# Reshaping a minibinder against a CopG family protein

The surface this binder covers is almost entirely helical, a long stretch of leucines, methionines and valines interspersed with polar and charged side chains. It belongs to a bacterial ribbon-helix-helix protein of the CopG family. The binder has 72 residues and lays three helices against it.

Target sequence: MVEAKKSRFKPTVETKLAREDFNRVEAMAKAEGVTKSELVRTALLWYLDHKEEIAAKPRESETVQAIKEMTNRVCAMLARQGGLVGTLYELTWMSLPNEEARRQFQAANSTAKQKMRTRLEKDEKELAEKLSGVVKG

Starting binder: DDLFDEIVGNPDSFRRFLRFLDYYKDFLVDMTDSLVSILRKRIKNGSISSKLARATKKVIEEAEDNKRKLTQ

Structure prediction before any mutation:
């Protein structure tokens, strides 16, 4: 039964349910201590209120938005540190006393880059293994 | 590059992205510490001009301040 306060009597909405769905409605109404009509009315009004709200104003969950904002902030701090490291690198190069010191400095930098490359390759393998498991599932 | 949108929509991709960020942070911290150590020695030994030393100390301060923010 749909609630309509504009008329002198309340209009009716009716529908047919599969037996299994009817049994679910009946069991839930009994568990909550309400009539089947009351349960259906409440569920329908809830749906109408929330369907229109969701459809008219779809938005990301508060959790997803918070993750995006935190991720952006972390990336910005990492970018700033990367720039500062670049500046420190140039100042270090300018301060080095001879060619051998500069060669050692370049070798250390190459080693650090290789460590980062190696880590990224491990992450790619791990992802590929997970995708294989999903396909089997 | 729409990698972020794909990552947020896929939990496995997001976890991989977070691990990359953590590794990159560790890399930057290690580089900062190494470079600062070298530069402090060069400043202490008087190997660079007073003007360059002052500019270098300012950059060191900024780098260490931002590093502390990253490690919180």

Every structure here is a computed model of the two proteins together, and every outcome is a prediction, not a measurement. Each mutant is built from the best design so far, the incumbent, and its changes carry forward only if it takes that place. Residues belong to the binder unless identified as the target's.

Mutant 1. Versus the incumbent, the D12Y, L52Y, I60R mutant is predicted to be the weaker binder. Leu52 rests on target Met94, whereas tyrosine lies against target Leu91 and Ser95, hydrogen bonding to the former's backbone. Tyr12 reaches target Leu131, and position 60 stays peripheral. The added contacts do not explain the loss.

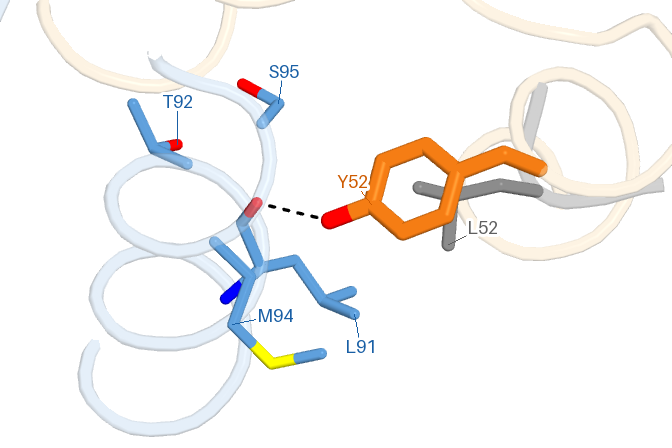
L52Y beside target Leu91, Met94 and Ser95, with the old side chain gray, the new one orange and the target blue. Here and below, any dashes link polar atoms that lie close in one sampled model; only those that persist from model to model count as bonds in the text.

Mutant 2. Were the binder to take on D12E, Y23I and L52E, the expected result would be a large loss of binding. No reliable complex emerges. Putting a charge where Leu52 meets the greasy target Met94 is one plausible cause, but the three changes cannot be separated.

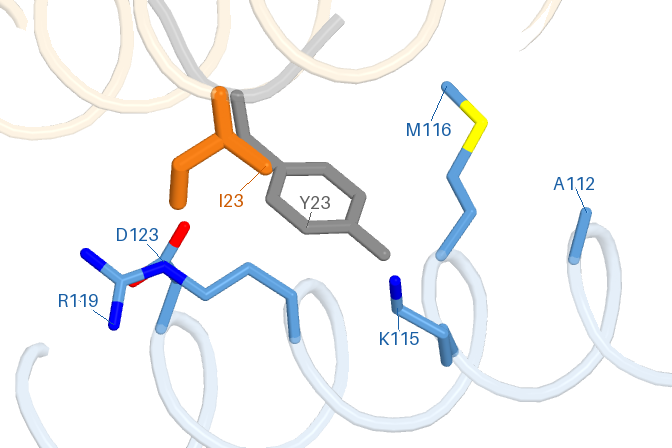
Y23I near target Met116, Arg119 and Asp123.

Mutant 3. The F27L, K67Q mutant is expected to bind more weakly than the incumbent. Phe27 spans target Ala112 and Met116, but the smaller leucine reaches only the methionine. Position 67 also loses its backbone hydrogen bond to target Gln81. Either loss could matter.

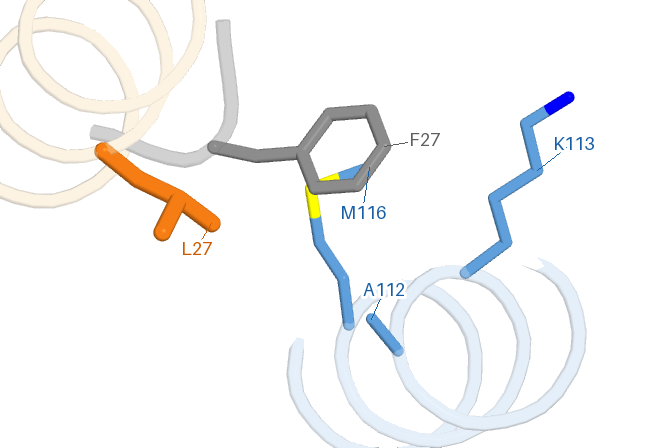
F27L beside target Ala112, Lys113 and Met116.

Mutant 4. Against the incumbent, F4W with K67R gives weaker predicted binding. Tryptophan keeps phenylalanine's contacts with target Lys68 and Thr71 and adds target Asn72, while Arg67 preserves the backbone hydrogen bond. These contacts offer no clear reason for the decline.

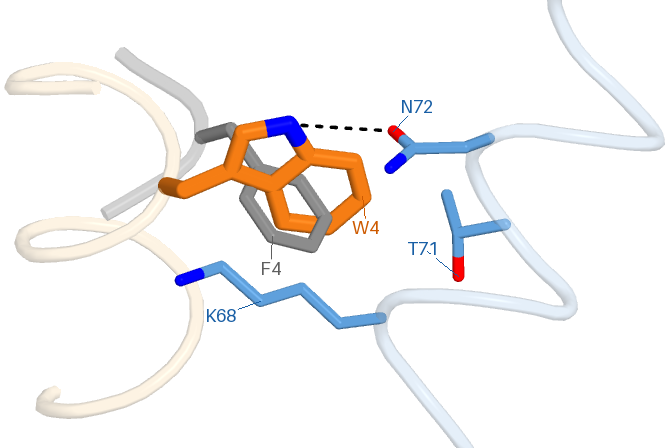
F4W with target Lys68, Thr71 and Asn72.

Mutant 5. Adopting F4L, Y23I and L35H would improve predicted binding. In the middle helix, His35 keeps leucine's contacts with target Leu88, Tyr89 and Phe105, gives up target Thr92, and hydrogen bonds to target Asn109. A ring with polar nitrogens seems suited to this mixed patch. Ile23 trades target Met116 for Leu120, and nearby Asp26 gains a salt bridge to target Arg119. Leu4 keeps only target Thr71. All three changes share the credit and enter the new incumbent.

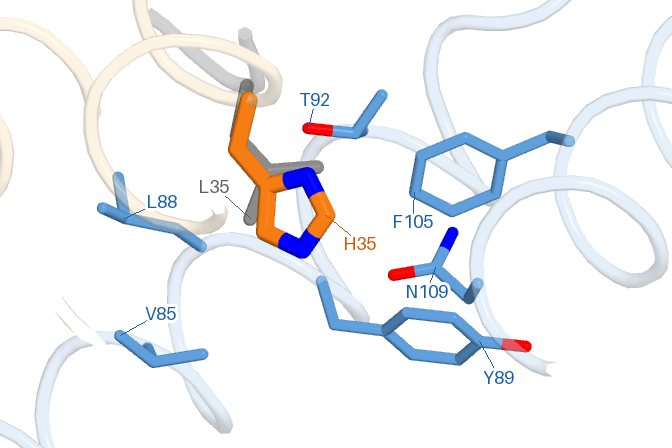
L35H among target Leu88, Tyr89, Phe105 and Asn109.

Mutant 6. The I23Y, D26E, N66Y mutant is expected to bind far more weakly than the incumbent, and its placement is uncertain. Asn66 hydrogen bonds to target Gln81 and the backbone of target Met77, an arrangement that a bulky tyrosine probably cannot reproduce. Lengthening Asp26 may also disturb its salt bridge.

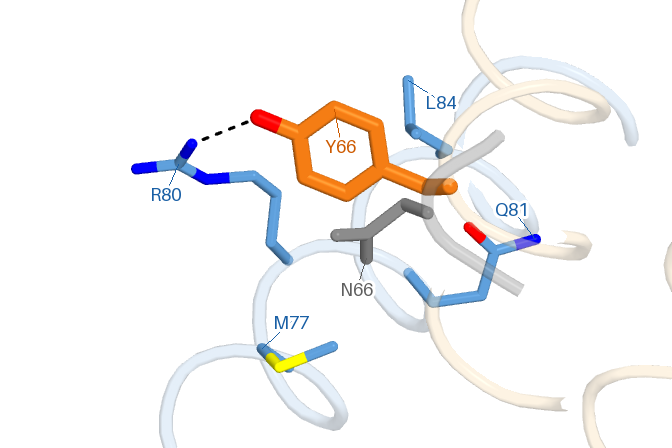
N66Y near target Met77, Arg80 and Gln81.

Mutant 7. Compared with the incumbent, the R16V, I48Q mutant is modelled as a much weaker binder, with no dependable fit. Arg16 lies against target Leu127, and the loop residue Ile48 against target Ser95. Valine may be too short for the first job, or glutamine poorly shaped for the second.

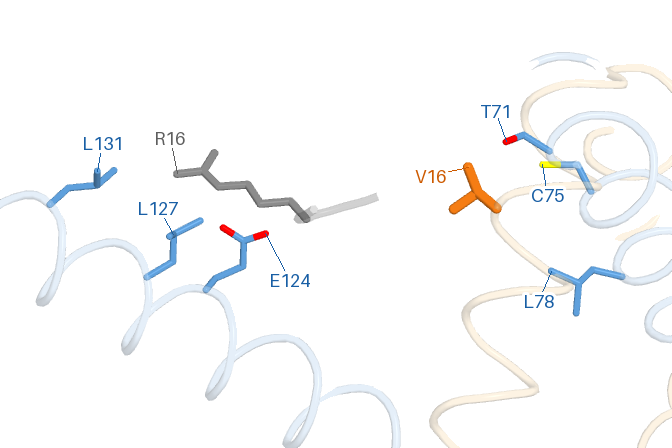
R16V near target Glu124, Leu127 and Leu131.

Mutant 8. With R19G and K69W, the binder would lose predicted affinity. Trp69 removes a positive charge near target Arg80 and settles against target Arg73, Val74 and Met77, which looks attractive. But Gly19 abandons target Asp123, and Glu62 loses its salt bridge to target Arg80. Glycine's flexibility may also destabilize the middle helix.

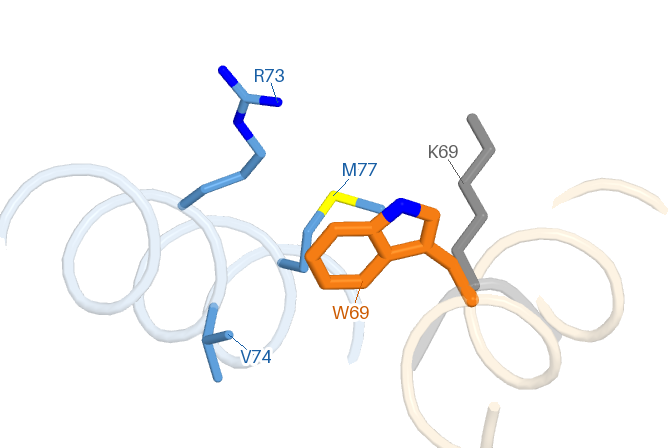
K69W beside target Arg73, Val74 and Met77.

Mutant 9. The V8M, L52V, E62R mutant is predicted to fall far below the incumbent in binding, and it finds no convincing position. Reversing the charge of Glu62 could turn its attraction to target Arg80 into repulsion. Replacing Val8, which sits against target Val64 and Lys68, or shortening Leu52 may contribute.

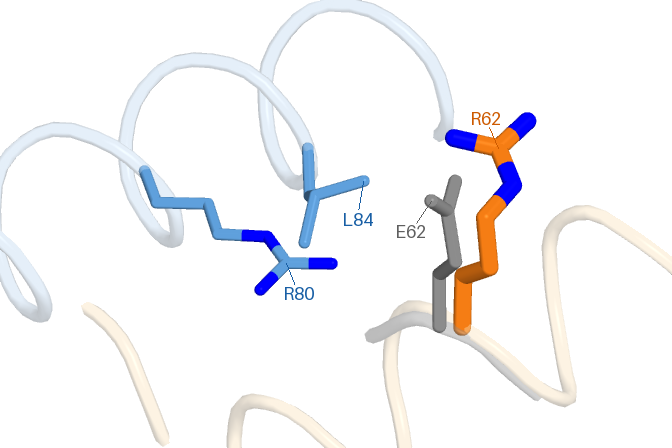
E62R near target Arg80 and Leu84.

Mutant 10. Versus the incumbent, the R16K, E62A mutant is predicted to bind about equally well. Position 16 leaves target Leu127 for a salt bridge with target Glu124, while Ala62 gives up the bridge to target Arg80. The two effects may cancel, or both may be small. The incumbent stays.

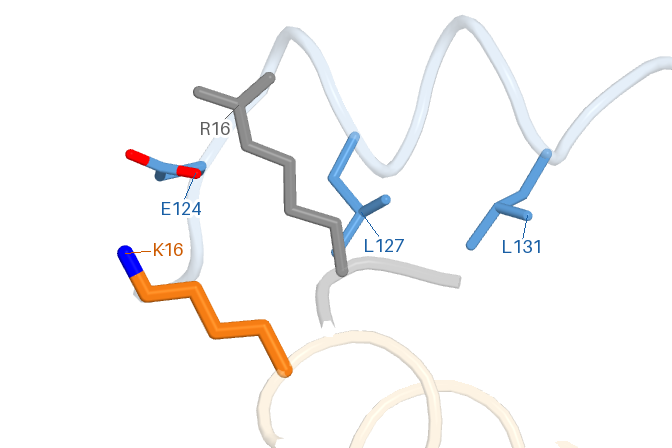
R16K with target Glu124, Leu127 and Leu131.

Mutant 11. Were the binder to acquire F20Y and L39Q, predicted binding would drop sharply. No trustworthy complex results. Both changes add polarity at largely nonpolar contacts: Phe20 meets target Leu120, and Leu39 nestles among target Leu88, Leu91 and Thr92. Burying polar groups without partners may be the cost.

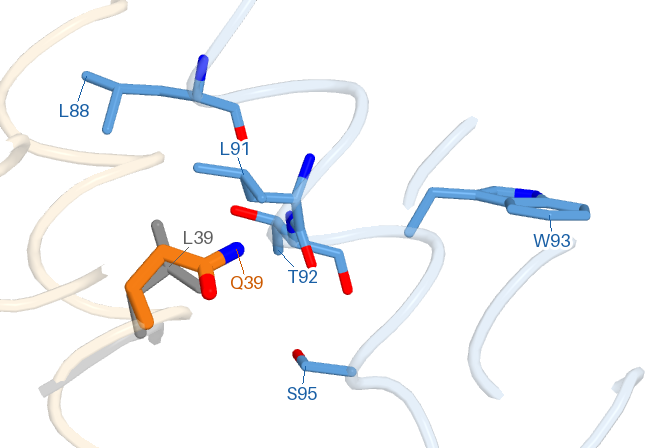
L39Q near target Leu88, Leu91 and Thr92.

Mutant 12. The F20M, F27Y mutant is expected to bind more strongly than the incumbent, and replaces it. Flexible Met20 keeps target Leu120 and also reaches target Glu124. Tyr27 covers target Ala112, Lys113 and Met116 just as phenylalanine does, while Met31 shifts from target Asn109 to Ala112. Methionine's wider reach may help, though neither change is tested alone.

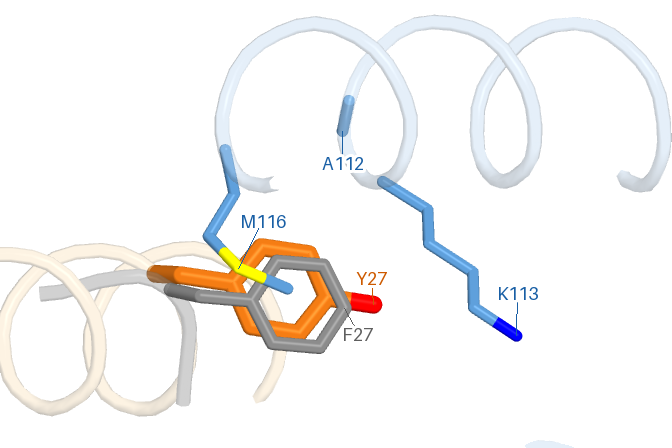
F27Y beside target Ala112, Lys113 and Met116.

Mutant 13. Against the incumbent, the R16I, K57E mutant is the stronger predicted binder. Arg16 by now only grazes target Asp123, whereas isoleucine fits against target Asp123, Glu126 and Lys130, presumably using the carbon portions of those charged side chains. Nearby, Ile7 gains target Leu131, Asp12 gains target Lys130, and Arg19 forms a salt bridge with target Asp123. Position 57 makes no lasting contact either way, although its charge could matter. Both changes carry forward.

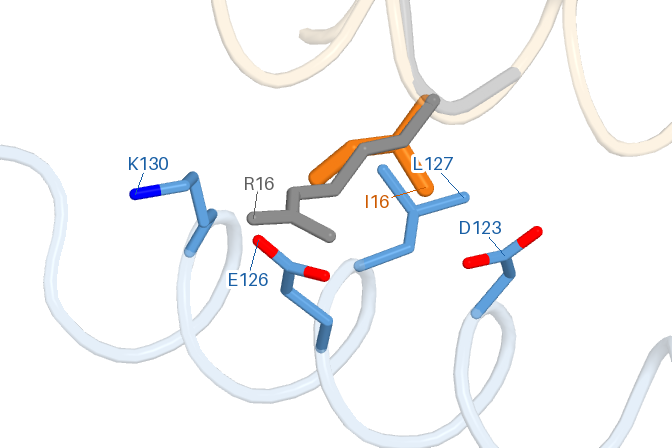
R16I among target Asp123, Glu126 and Lys130.

Mutant 14. Introducing D5N and H35V would weaken computed binding. Asn5 reduces a salt bridge with target Lys68 to a hydrogen bond. Val35 still touches target Leu88 and Phe105 but loses target Tyr89 and the hydrogen bond to target Asn109, consistent with histidine's size and polarity being useful here.

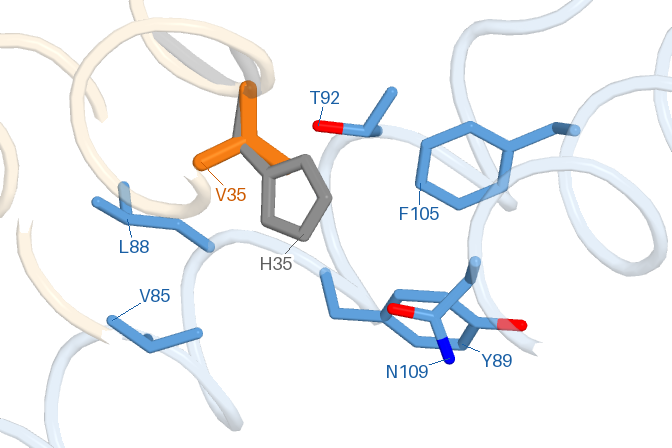
H35V among target Leu88, Tyr89, Phe105 and Asn109.

Mutant 15. The D5E, I60M, A63H mutant is expected to show far weaker binding than the incumbent. Glu5 keeps its charge yet loses the bridge to target Lys68. His63 hydrogen bonds to target Gln81 but lacks alanine's contact with target Leu84, and neighboring Glu62 loses its salt bridge, suggesting crowding. Position 60 still only brushes target Leu88.

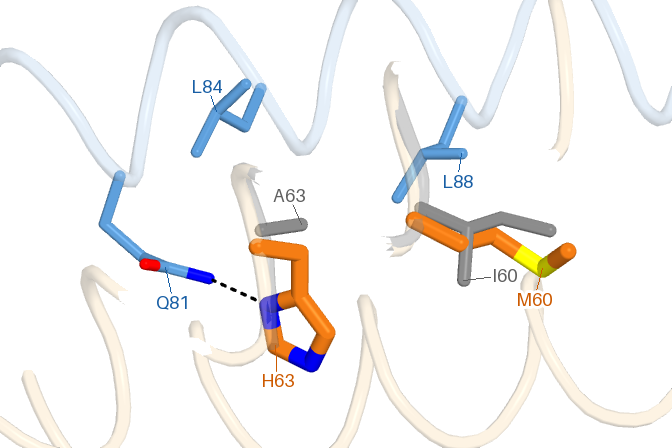
A63H and I60M with target Gln81, Leu84 and Leu88.

Mutant 16. Relative to the incumbent, R19H with L70F makes a much weaker binder in the predictions. Arg19 forms salt bridges with target Asp123 and Glu126, while the shorter, mostly neutral histidine only hydrogen bonds to the aspartate. Phe70 touches the same target residues as leucine, Met77, Leu78 and Gln81. Lost charge pairing is the more visible explanation, though extra bulk could also hurt.

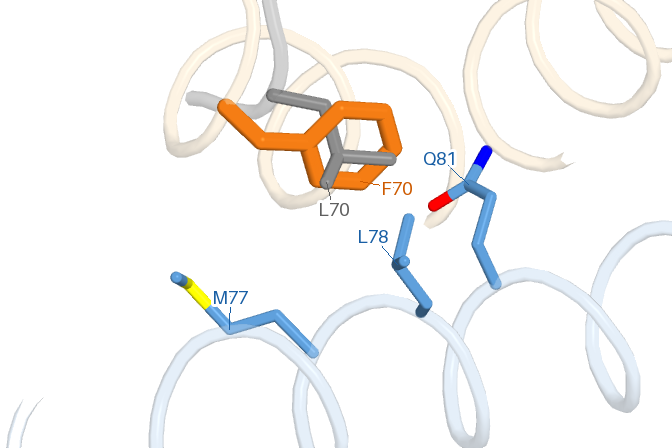
L70F beside target Met77, Leu78 and Gln81.

Mutant 17. Were the binder to take on I16K and L52A, a large loss of binding is predicted. Lys16 pairs with target Glu126 but lacks isoleucine's broader packing, and Arg19 loses its own bridge to that glutamate. Ile7 and Asp12 also lose contacts. Ala52, apparently too short, no longer reaches target Met94.

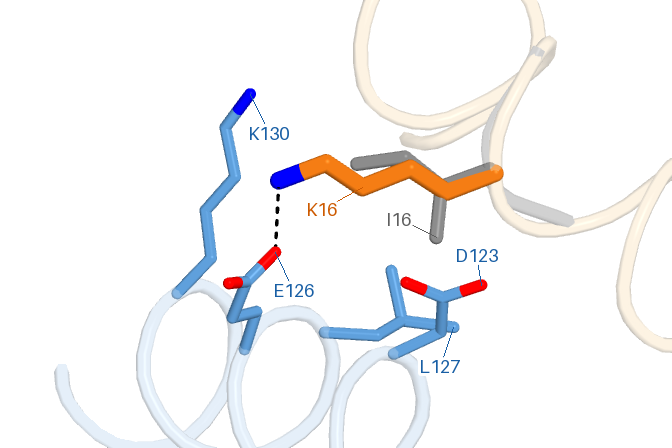
I16K among target Asp123, Glu126 and Lys130.

Mutant 18. The L39E, T56S mutant is expected to bind far more weakly than the incumbent and cannot be placed reliably. Leu39 and Thr56 both lean on target Leu91. Glutamate brings a charge to that nonpolar spot and serine removes a methyl group, so, as with L39Q, lost hydrophobic packing is a reasonable suspect.

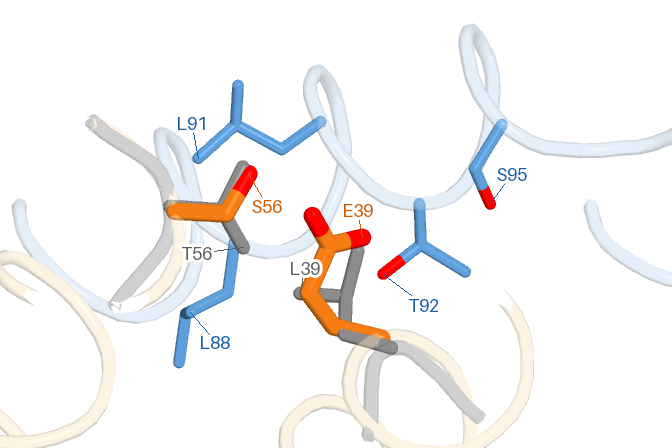
L39E and T56S near target Leu88, Leu91 and Thr92.

The best design overall is mutant 13, carrying F4L, R16I, F20M, Y23I, F27Y, L35H and K57E. Its interface is modelled with confidence, and it is predicted to bind far better than the start.

Final binder: DDLLDEIVGNPDSFRIFLRMLDIYKDYLVDMTDSHVSILRKRIKNGSISSKLARATEKVIEEAEDNKRKLTQ

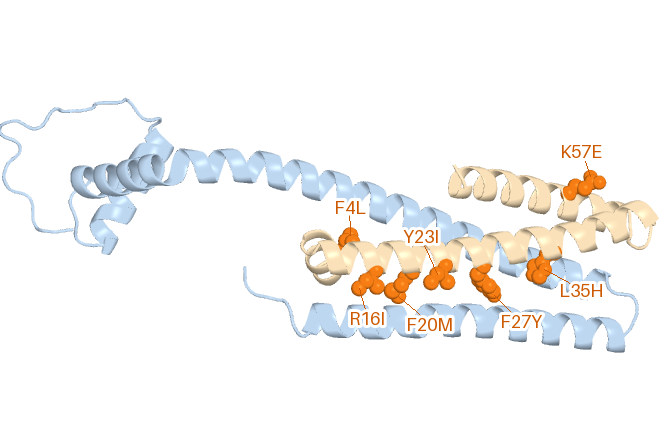
The final complex, with the target pale blue, the binder pale orange and side chains that differ from the start as orange spheres.

What does this target want? Because changes always come in groups, preferences at single positions are inferences. The predictions favor a middle helix with a largely hydrophobic face: Ile16, Met20, Ile23, an aromatic ring at 27, and Leu39 against target Leu91 and Thr92. Leu21, Tyr24, Leu28 and Met31 fill out that face, though they are never varied. On the third helix, they favor keeping Leu52 near target Met94 and a small residue at 63.

They also favor polar side chains with well-placed partners: Asp5 with target Lys68, Arg19 with target Asp123 and Glu126, His35 with target Asn109, and Asn66 with target Gln81. The changes to avoid, judging by the mutants predicted to be weaker, are polarity or charge at 39, replacement of Leu52 or Arg19, bulky rings at 63 or 66, and a positive charge at 62 facing target Arg80.